Client: My target is a bacterial phosphotransferase system EIIB component type 2/3 domain-containing protein: MSQSISASQVNTIIFACEAGMGSSLMSVNALKKKLKAAQVKDVTVVHKPVRDIPSDAQVVVVHKGLAKTAHAKAPNAVIVAFNHFLNDPIFDQLVNAMVTKAEIVGADF

My starting binder is this nanobody: QLQLVESGGGLVQPGGSLRLSCEASGFTPSNYDDYWYRQAPGKQRELVAFIFSSGLRGYADSVKGRFTISRDNAKNTVYLQMNSLRPEDTAIYYCAKLVLRGEEVYLYWGKGTPVTVSS

Backbone model:
Amino acid sequence: MSQSISASQVNTIIFACEAGMGSSLMSVNALKKKLKAAQVKDVTVVHKPVRDIPSDAQVVVVHKGLAKTAHAKAPNAVIVAFNHFLNDPIFDQLVNAMVTKAEIVGADF
Amino acid sequence: QLQLVESGGGLVQPGGSLRLSCEASGFTPSNYDDYWYRQAPGKQRELVAFIFSSGLRGYADSVKGRFTISRDNAKNTVYLQMNSLRPEDTAIYYCAKLVLRGEEVYLYWGKGTPVTVSS
């Protein structure tokens, strides 16, 4: 079964990457801007290496190739795994869930 | 030069309809994230509707079921169809476009088009 969290409970989104991966910066900035443009309040996006994911993280956004590693670091977090650093539909789905206070459904492990 | 120009605003009676247009110029042809906001006198600007580059659409609760966002990429134009208008829909309506430039993300704004709903 996949883990999920009500978007109304989320105040921090961890965007996780491997150290030194500059390609994720554009994705992080785009996610921040989408949330701001959609007037999603009271949420912070924090960019971290996968090794630094807090064990109590709520939502972790990560490339699918790192999803199992992220799950190991934060077993209770909802893992939002993407394929494409640019224009992956899952980013839009995450922002829409935050706007509508819907459930954010993560990957299975 | 990048520009967004809204049109289609005006005076309309309650229950009426208007269609707003947001024509873009100077932008590279592509699907962008497109937004409609409104600002009533003495109030903060609020989100009305969006259509993301993926095509996913969303609406503020106050307009859901009455307003529809759409776009026509051949015309570089984003639309807001407003049906069953109410006096509380009275505001200046703004379009905005989210653009990626290198590693930077920018939100471009139109100048606004006024909408008045009154008897």
């Amino acid at each position: 079964m996949s883990q999920s969290i009500s978007a109304s409970q989320v105040n921090t989104i961890i965007f996780a990457c491997e150290a030194g991966m500059g390609s994720s910066l554009m994705s992080v900035n785009a996610l921040k801007k989408k949330l701001k443009a959609a007037q999603v309040k009271d949420v912070t996006v924090v960019h971290k290496p996968v090794r630094d994911i807090p064990s109590d993280a709520q939502v972790v956004v990560v490339h699918k190739g790192l999803a199992k590693t992220a799950h190991a670091k934060a077993p209770n977090a909802v893992i939002v795994a993407f394929n494409h650093f640019l224009n992956d539909p899952i980013f839009d789905q995450l922002v829409n869930a935050m706007v509508t206070k819907a459930e954010i459904v993560g990957a299975d492990f | 030069q990048l520009q967004l120009v809204e049109s289609g605003g005006g005076l309309v009676q309650p229950g009426g309809s208007l269609r707003l247009s947001c024509e873009a110029s100077g932008f590279t042809p592509s699907n962008y994230d497109d937004y409609w906001y409104r600002q009533a006198p003495g109030k903060q600007r609020e989100l009305v509707a969006f259509i993301f580059s993926s095509g996913l659409r969303g609406y503020a609760d106050s307009v859901k079921g009455r307003f529809t966002i759409s776009r026509d990429n051949a015309k570089n134009t984003v639309y807001l169809q407003m049906n069953s208008l109410r006096p509380e829909d009275t505001a200046i309506y703004y379009c905005a476009k989210l653009v990626l430039r290198g590693e930077e993300v920018y939100l471009y704004w139109g100048k606004g088009t006024p909408v008045t709903v009154s008897s």

Where do they meet?

Consultant: Mostly on target helices, between L25 and A38 and between P89 and T100, with loop residues Q39, L86 and N87 alongside. Every structure and effect on binding here is a computational prediction, not a measurement. Numbering is sequential along each chain, with no antibody scheme.

In the binder's CDR1, D33 forms a salt bridge with target K34. In CDR2, F50, F52, S54 and L56 cover target D92, V95, N96 and V99. CDR3 residues L98 and V105 lie against target N29, A30, K33 and K34, while the framework meets target A37 to Q39. Each mutant is made from the best design so far, the template, and compared with it.

Client: Summarise the binding consequence of E103->W.

Consultant: Reduced binding is predicted. E103, in CDR3, only grazes target M26 and N29. The tryptophan instead rests on target A37 and A38 and makes a backbone hydrogen bond to K34, with the nanobody docked differently. The large ring finds contacts, but apparently in a less favorable arrangement overall.

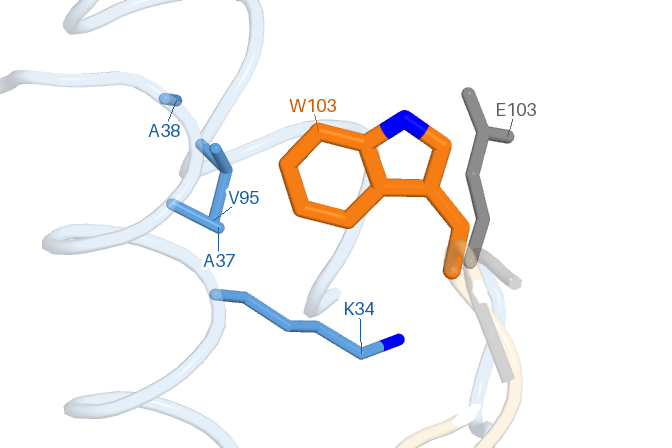
E103->W near target K34, A37, A38 and V95, with the old binder laid onto the new pose, the old side chain gray, the new one orange and target residues blue. Only one of the repeated predictions is pictured each time, with dashes for its possible hydrogen bonds; a bond that most other predictions lack is treated as absent in the text.

Client: Does D33->Q + F52->N + L56->H improve affinity?

Consultant: No, predicted affinity drops sharply. In the template, D33 pairs with target K34, F52 covers target D92 and V95, and L56 touches target N96. The mutant cannot be placed reliably. Losing a charge pair and two hydrophobic side chains could explain that, though their effects cannot be separated.

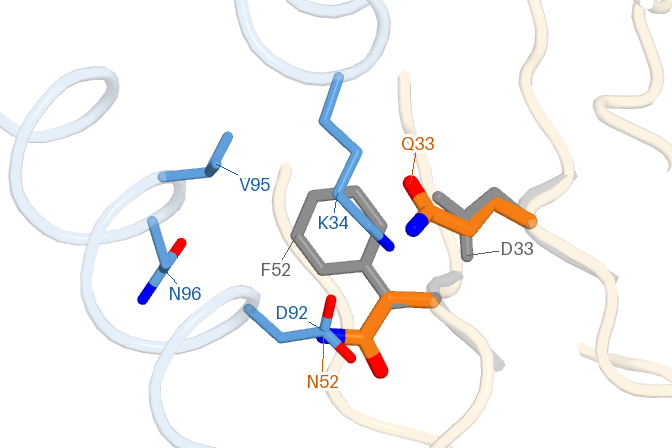
D33->Q and F52->N laid onto the template's pose, with target K34, D92, V95 and N96.

Client: Tell me if L56->I compromises binding.

Consultant: It doesn't; it is predicted to strengthen it. Leucine at this CDR2 position reaches only target N96, whereas isoleucine lies against D92, Q93 and N96. Branching closer to the backbone may help it fit along this turn of the helix. This mutant becomes the template.

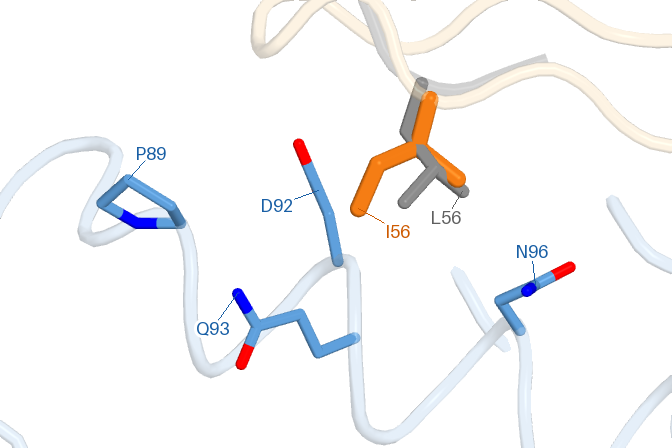
L56->I beside target P89, D92, Q93 and N96.

Client: Could L107->G boost binding?

Consultant: No, it is expected to reduce binding greatly. L107, in CDR3, rests on target A37, and with glycine no dependable docking emerges. Glycine removes the nonpolar contact and frees the backbone, and either could unsettle the loop.

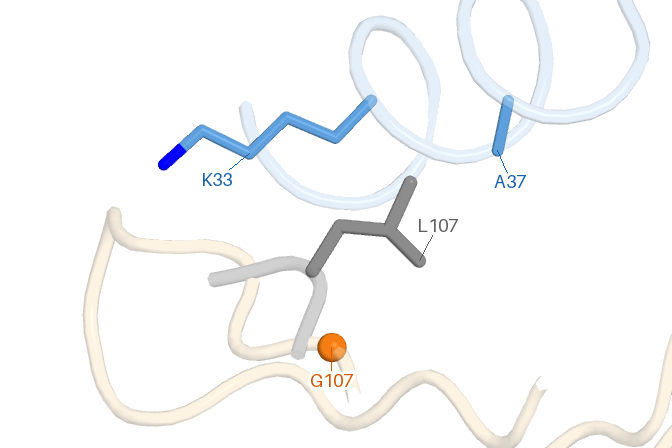
L107->G beside target K33 and A37.

Client: Does L98->G make this a weaker binder?

Consultant: Yes, a much weaker one in the prediction. In the template, CDR3 residue L98 leans on target K33, and lysine's long hydrocarbon stem is a reasonable partner for leucine. The mutant has no convincing placement, which suggests that L98 supports the interface, the loop's shape or both.

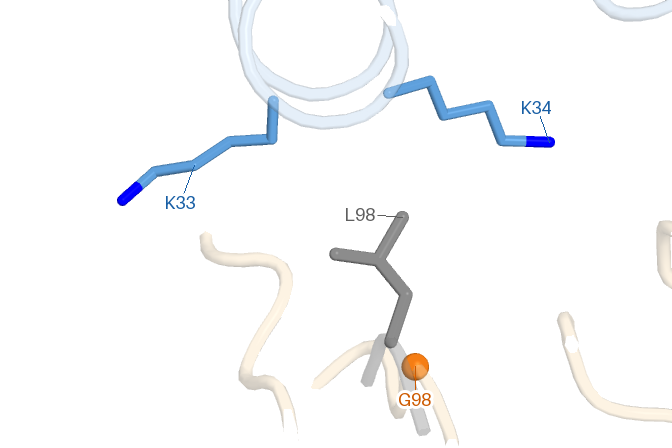
L98->G beside target K33 and K34.

Client: Might E103->L be expected to bind more poorly?

Consultant: Yes, far poorer binding is expected. In this template, E103 makes a backbone hydrogen bond to target N29, while the leucine mutant finds no reliable position. Leucine has the same backbone groups to offer, so that contact does not explain the loss.

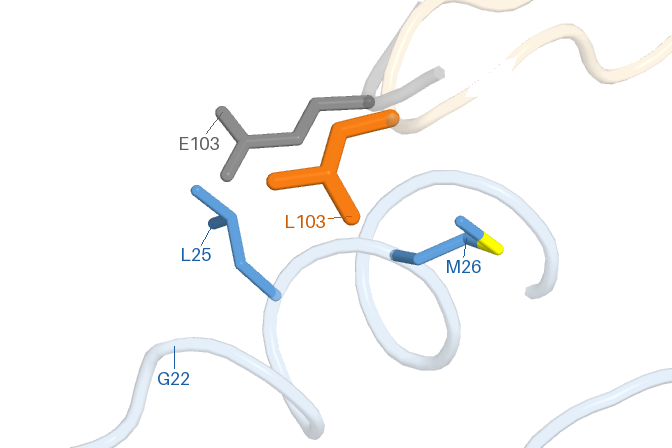
E103->L laid onto the template's pose, with target G22, L25 and M26.

Client: What is the binding consequence of Y32->T + L100->I + E103->L?

Consultant: Greatly reduced binding is predicted. Y32, in CDR1, has no lasting target contact, L100, in CDR3, just brushes target A30 and N87, and E103 has its backbone bond to target N29. The mutant's placement is too uncertain to give new contacts. E103->L is very damaging alone and may suffice here, so this says little about the other two mutations.

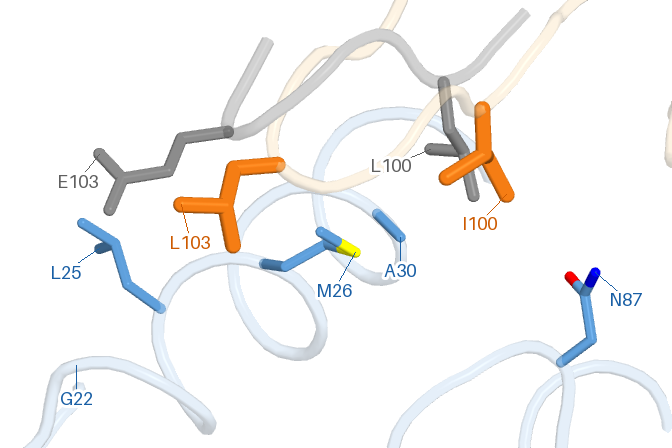
E103->L and L100->I laid onto the template's pose, with target G22, L25, M26, A30 and N87.

Client: Does L100->I alone improve affinity?

Consultant: Yes, computed affinity improves. Where leucine merely skims target A30 and N87, isoleucine settles against target M26, whose flexible, nonpolar side chain suits an aliphatic partner. Elsewhere in CDR3, E103 gains contact with target L25 and L107 with target K33, suggesting that the whole loop sits better. The template now carries I56 and I100.

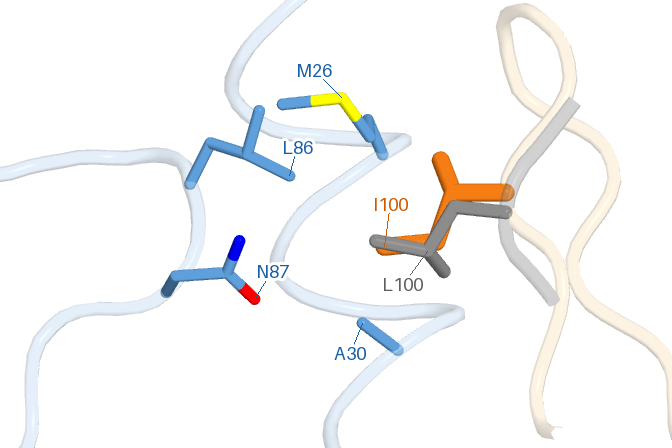
L100->I beside target M26, A30, L86 and N87.

Client: Tell me whether I56->F compromises binding.

Consultant: Yes, modelled binding is badly compromised. Isoleucine spans target D92, Q93 and N96, but phenylalanine keeps only a glancing contact with N96, and binder L107 comes away from target K33. The rigid ring probably cannot fit where the compact branch does.

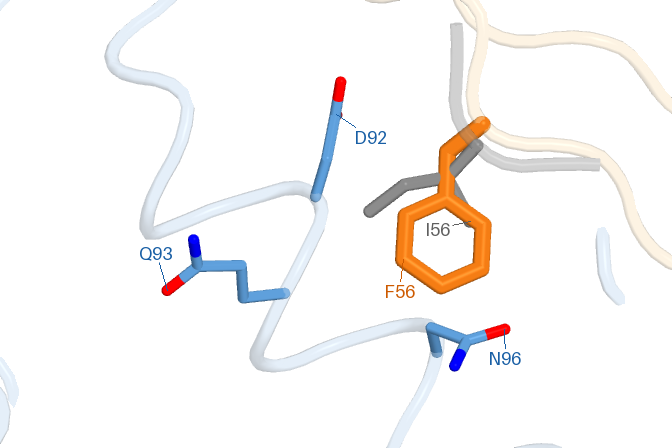
I56->F beside target D92, Q93 and N96.

Client: Could the reversal, I56->L, boost binding now?

Consultant: No, a large reduction is predicted. Leucine here touches the same target residues as isoleucine, D92, Q93 and N96, so the local contacts don't explain the drop. Binder L107 again loses target K33, hinting that shape at position 56 affects how the whole nanobody sits.

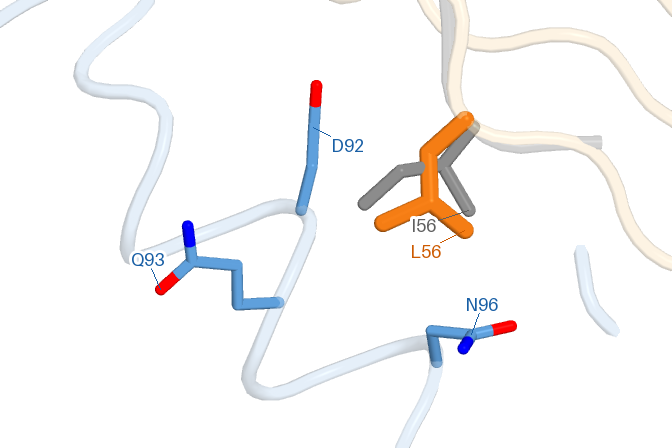
I56->L beside target D92, Q93 and N96.

Client: Is R57->T + G58->N + E103->V a weaker binder?

Consultant: Not weaker; it is predicted to be stronger, in fact. In CDR2, position 57 grazes target N96 both before and after. G58 has no stable contact, whereas N58 hydrogen bonds to target N96, whose amide can both donate and accept. V103 keeps glutamate's contact with target L25 and backbone bond to N29, and is a nonpolar match for that leucine. The new hydrogen bond is a plausible contributor, but no mutation is isolated. All three enter the template.

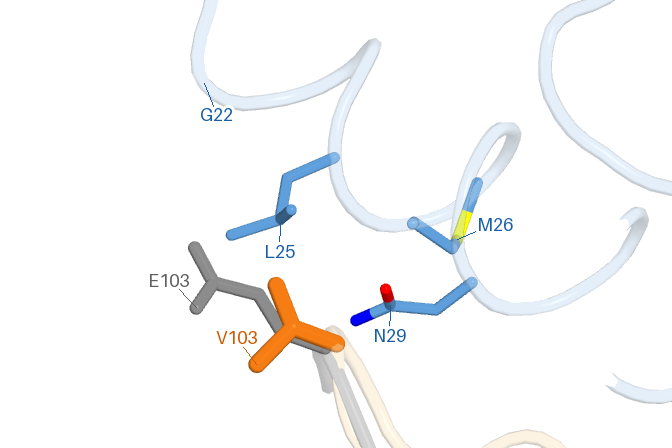
E103->V beside target G22, L25, M26 and N29.

Client: Might D33->W + N58->M + V103->E bind more poorly?

Consultant: Yes, much poorer binding is expected, with no trustworthy docking. Tryptophan cannot replace D33's salt bridge to target K34, and methionine lacks the amide N58 offers target N96. Position 103, against target L25 and N29, returns to a residue that earlier templates accommodate. That makes the first two mutations likelier causes, though neither is singled out.

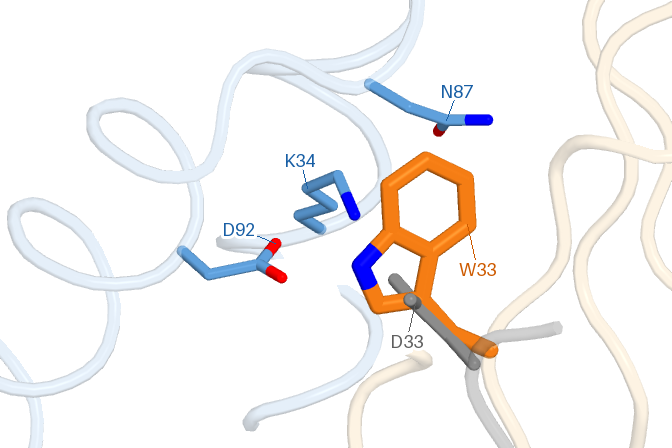
D33->W laid onto the template's pose, with target K34, N87 and D92.

Client: Summarise what S53->N + I56->D + I100->W does to binding.

Consultant: Predicted binding is greatly reduced. In CDR2, position 53 gives up its faint contacts with target N87 and D92, and position 56 loses its hold on target D92, Q93 and N96. I100 lies on target M26 and L86, but tryptophan goes to target K33 instead. The nanobody shifts, and its S54 loses its hydrogen bonds and packing with target D92. Repulsion between the new aspartate and D92, or tryptophan's bulk, could be responsible.

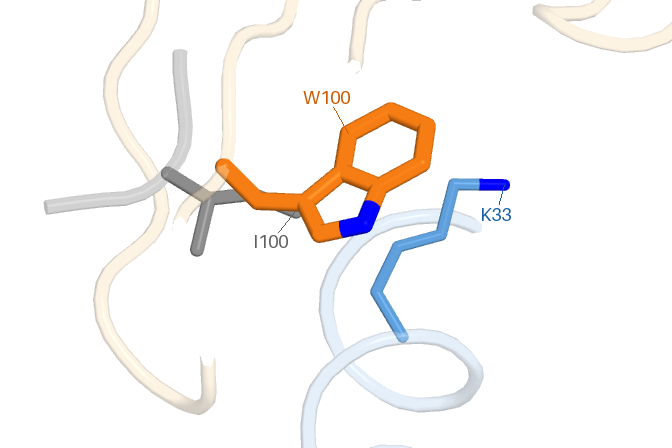
I100->W near target K33, with the old binder laid onto the new pose.

Client: Does F52->Y improve affinity?

Consultant: No, computed affinity falls steeply. F52 sits against target D92 and V95, and the tyrosine mutant cannot be docked with confidence. The only addition is a hydroxyl, so the ring's tip probably has little room, or no partner for a buried polar group.

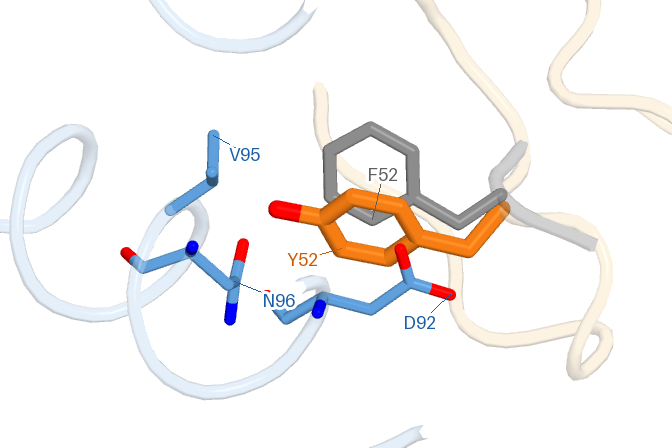
F52->Y laid onto the template's pose, with target D92, V95 and N96.

Client: Tell me if Y106->E compromises binding.

Consultant: No, predicted binding is essentially intact. Y106, in CDR3, hardly reaches target K33, and glutamate makes no persistent contact despite its opposite charge. Binder S53 gains a hydrogen bond to target N87, while I100 trades target M26 and L86 for N87. These changes may offset each other, and the template keeps Y106.

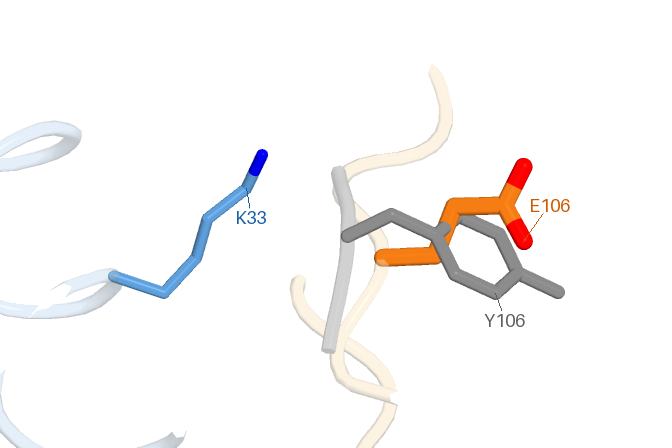
Y106->E near target K33.

Client: Could I56->L + V103->G + L107->M boost binding?

Consultant: No, it is expected to reduce binding. Leucine at 56 keeps target N96 but loses D92 and Q93. Glycine at 103 gives up target L25 and the backbone bond to N29, only brushing M26. Methionine at 107 loses target K33 and scarcely reaches A37. Binder F50 gains contact with target A38, and S53 a hydrogen bond to target N87, apparently too little to make up for looser packing at all three positions.

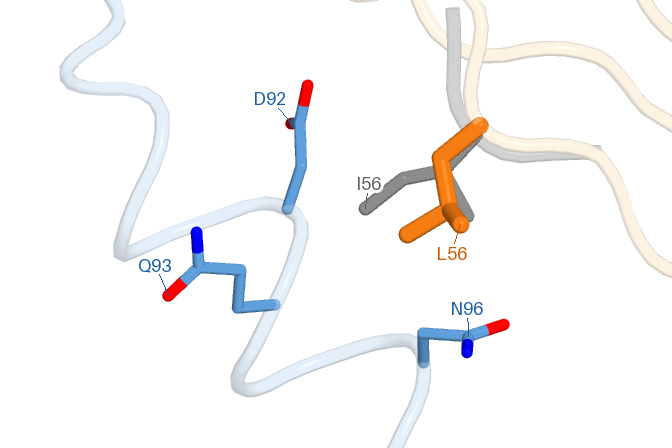
I56->L beside target D92, Q93 and N96.

Client: Does Y106->N make it a weaker binder?

Consultant: Not weaker, just about equivalent in the prediction. Tyrosine's faint touch on target K33 goes, and asparagine finds no steady partner. Again binder S53 bonds to target N87, and I100 moves from target M26 and L86 to N87. Two different replacements behaving alike suggest that position 106 contributes little directly. The template stays.

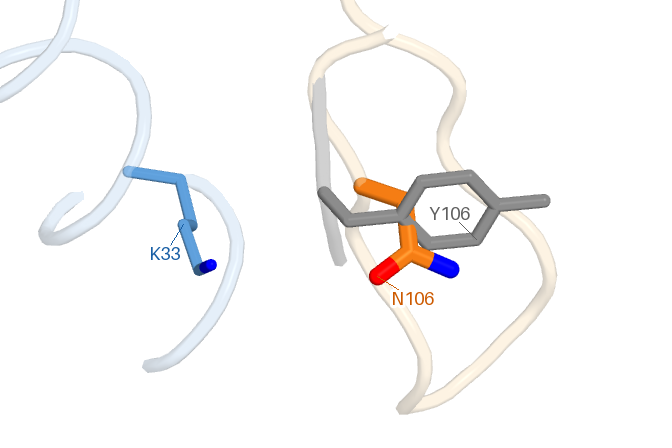
Y106->N near target K33.

Client: Might F52->R + N58->S + V103->F be expected to bind more poorly?

Consultant: Yes, far poorer binding is expected, and no credible complex emerges. Arginine puts a charge where F52 meets target V95, even if nearby D92 could pair with it. Serine may be too short to replace N58's bond to target N96, and phenylalanine may crowd V103's place by target L25 and N29. Position 52's sensitivity makes it a suspect, but any of them could contribute.

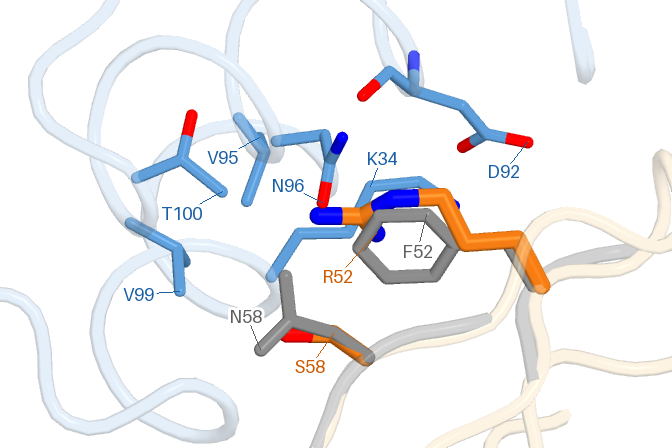
F52->R and N58->S laid onto the template's pose, with target K34, D92, V95, N96, V99 and T100.

Client: What is the binding consequence of S54->K?

Consultant: Severely reduced binding is predicted. S54 nestles against target D92, hydrogen bonding through both backbone and side chain, whereas the lysine mutant has no reliable placement. Although lysine complements aspartate's charge, it is probably too long for such a close fit.

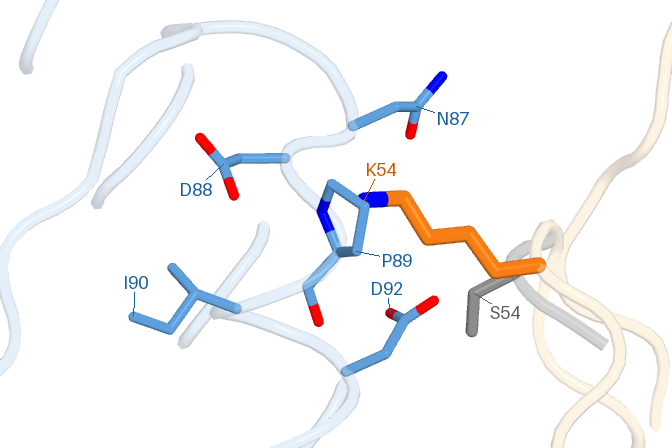
S54->K laid onto the template's pose, with target N87, D88, P89, I90 and D92.

Client: Which design is best overall?

Consultant: The one carrying L56->I + R57->T + G58->N + L100->I + E103->V. It is predicted to bind far better than the start, with a confidently modelled interface: QLQLVESGGGLVQPGGSLRLSCEASGFTPSNYDDYWYRQAPGKQRELVAFIFSSGITNYADSVKGRFTISRDNAKNTVYLQMNSLRPEDTAIYYCAKLVIRGVEVYLYWGKGTPVTVSS

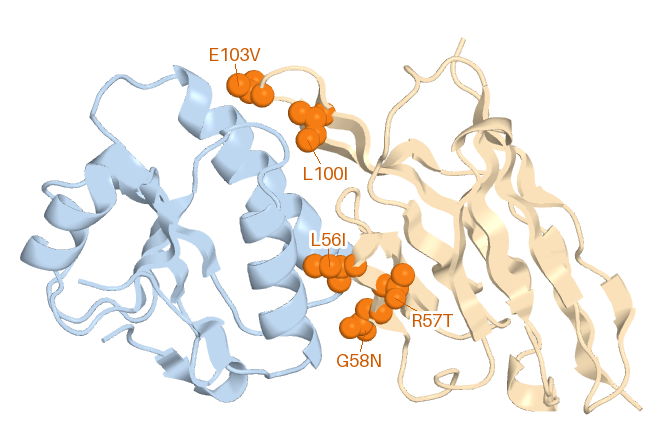
The whole final complex, with the target pale blue, the binder pale orange and the side chains that differ from the start as orange spheres.

Client: What does this target want from a binder?

Consultant: Along the target helix bearing D92 and N96, the predictions favor a closely fitted CDR2: phenylalanine at 52, a small hydrogen-bonding serine at 54, and isoleucine over leucine or phenylalanine at 56. Along target L25 to A37, they favor aliphatic side chains in CDR3, notably L98, I100 and L107. Binder N58 and V103 suit their surroundings, but their benefit is seen only together with T57. Binder D33's salt bridge to target K34 and the framework contacts with target A37 to Q39 are retained, though never tested alone. Binder position 106 tolerates polar replacements.

The predictions argue against glycine at binder positions 98 or 107, tyrosine at 52, lysine at 54, and leucine or tryptophan at 103. On these helices, a precise fit appears to count for more than added bulk or an opposite charge.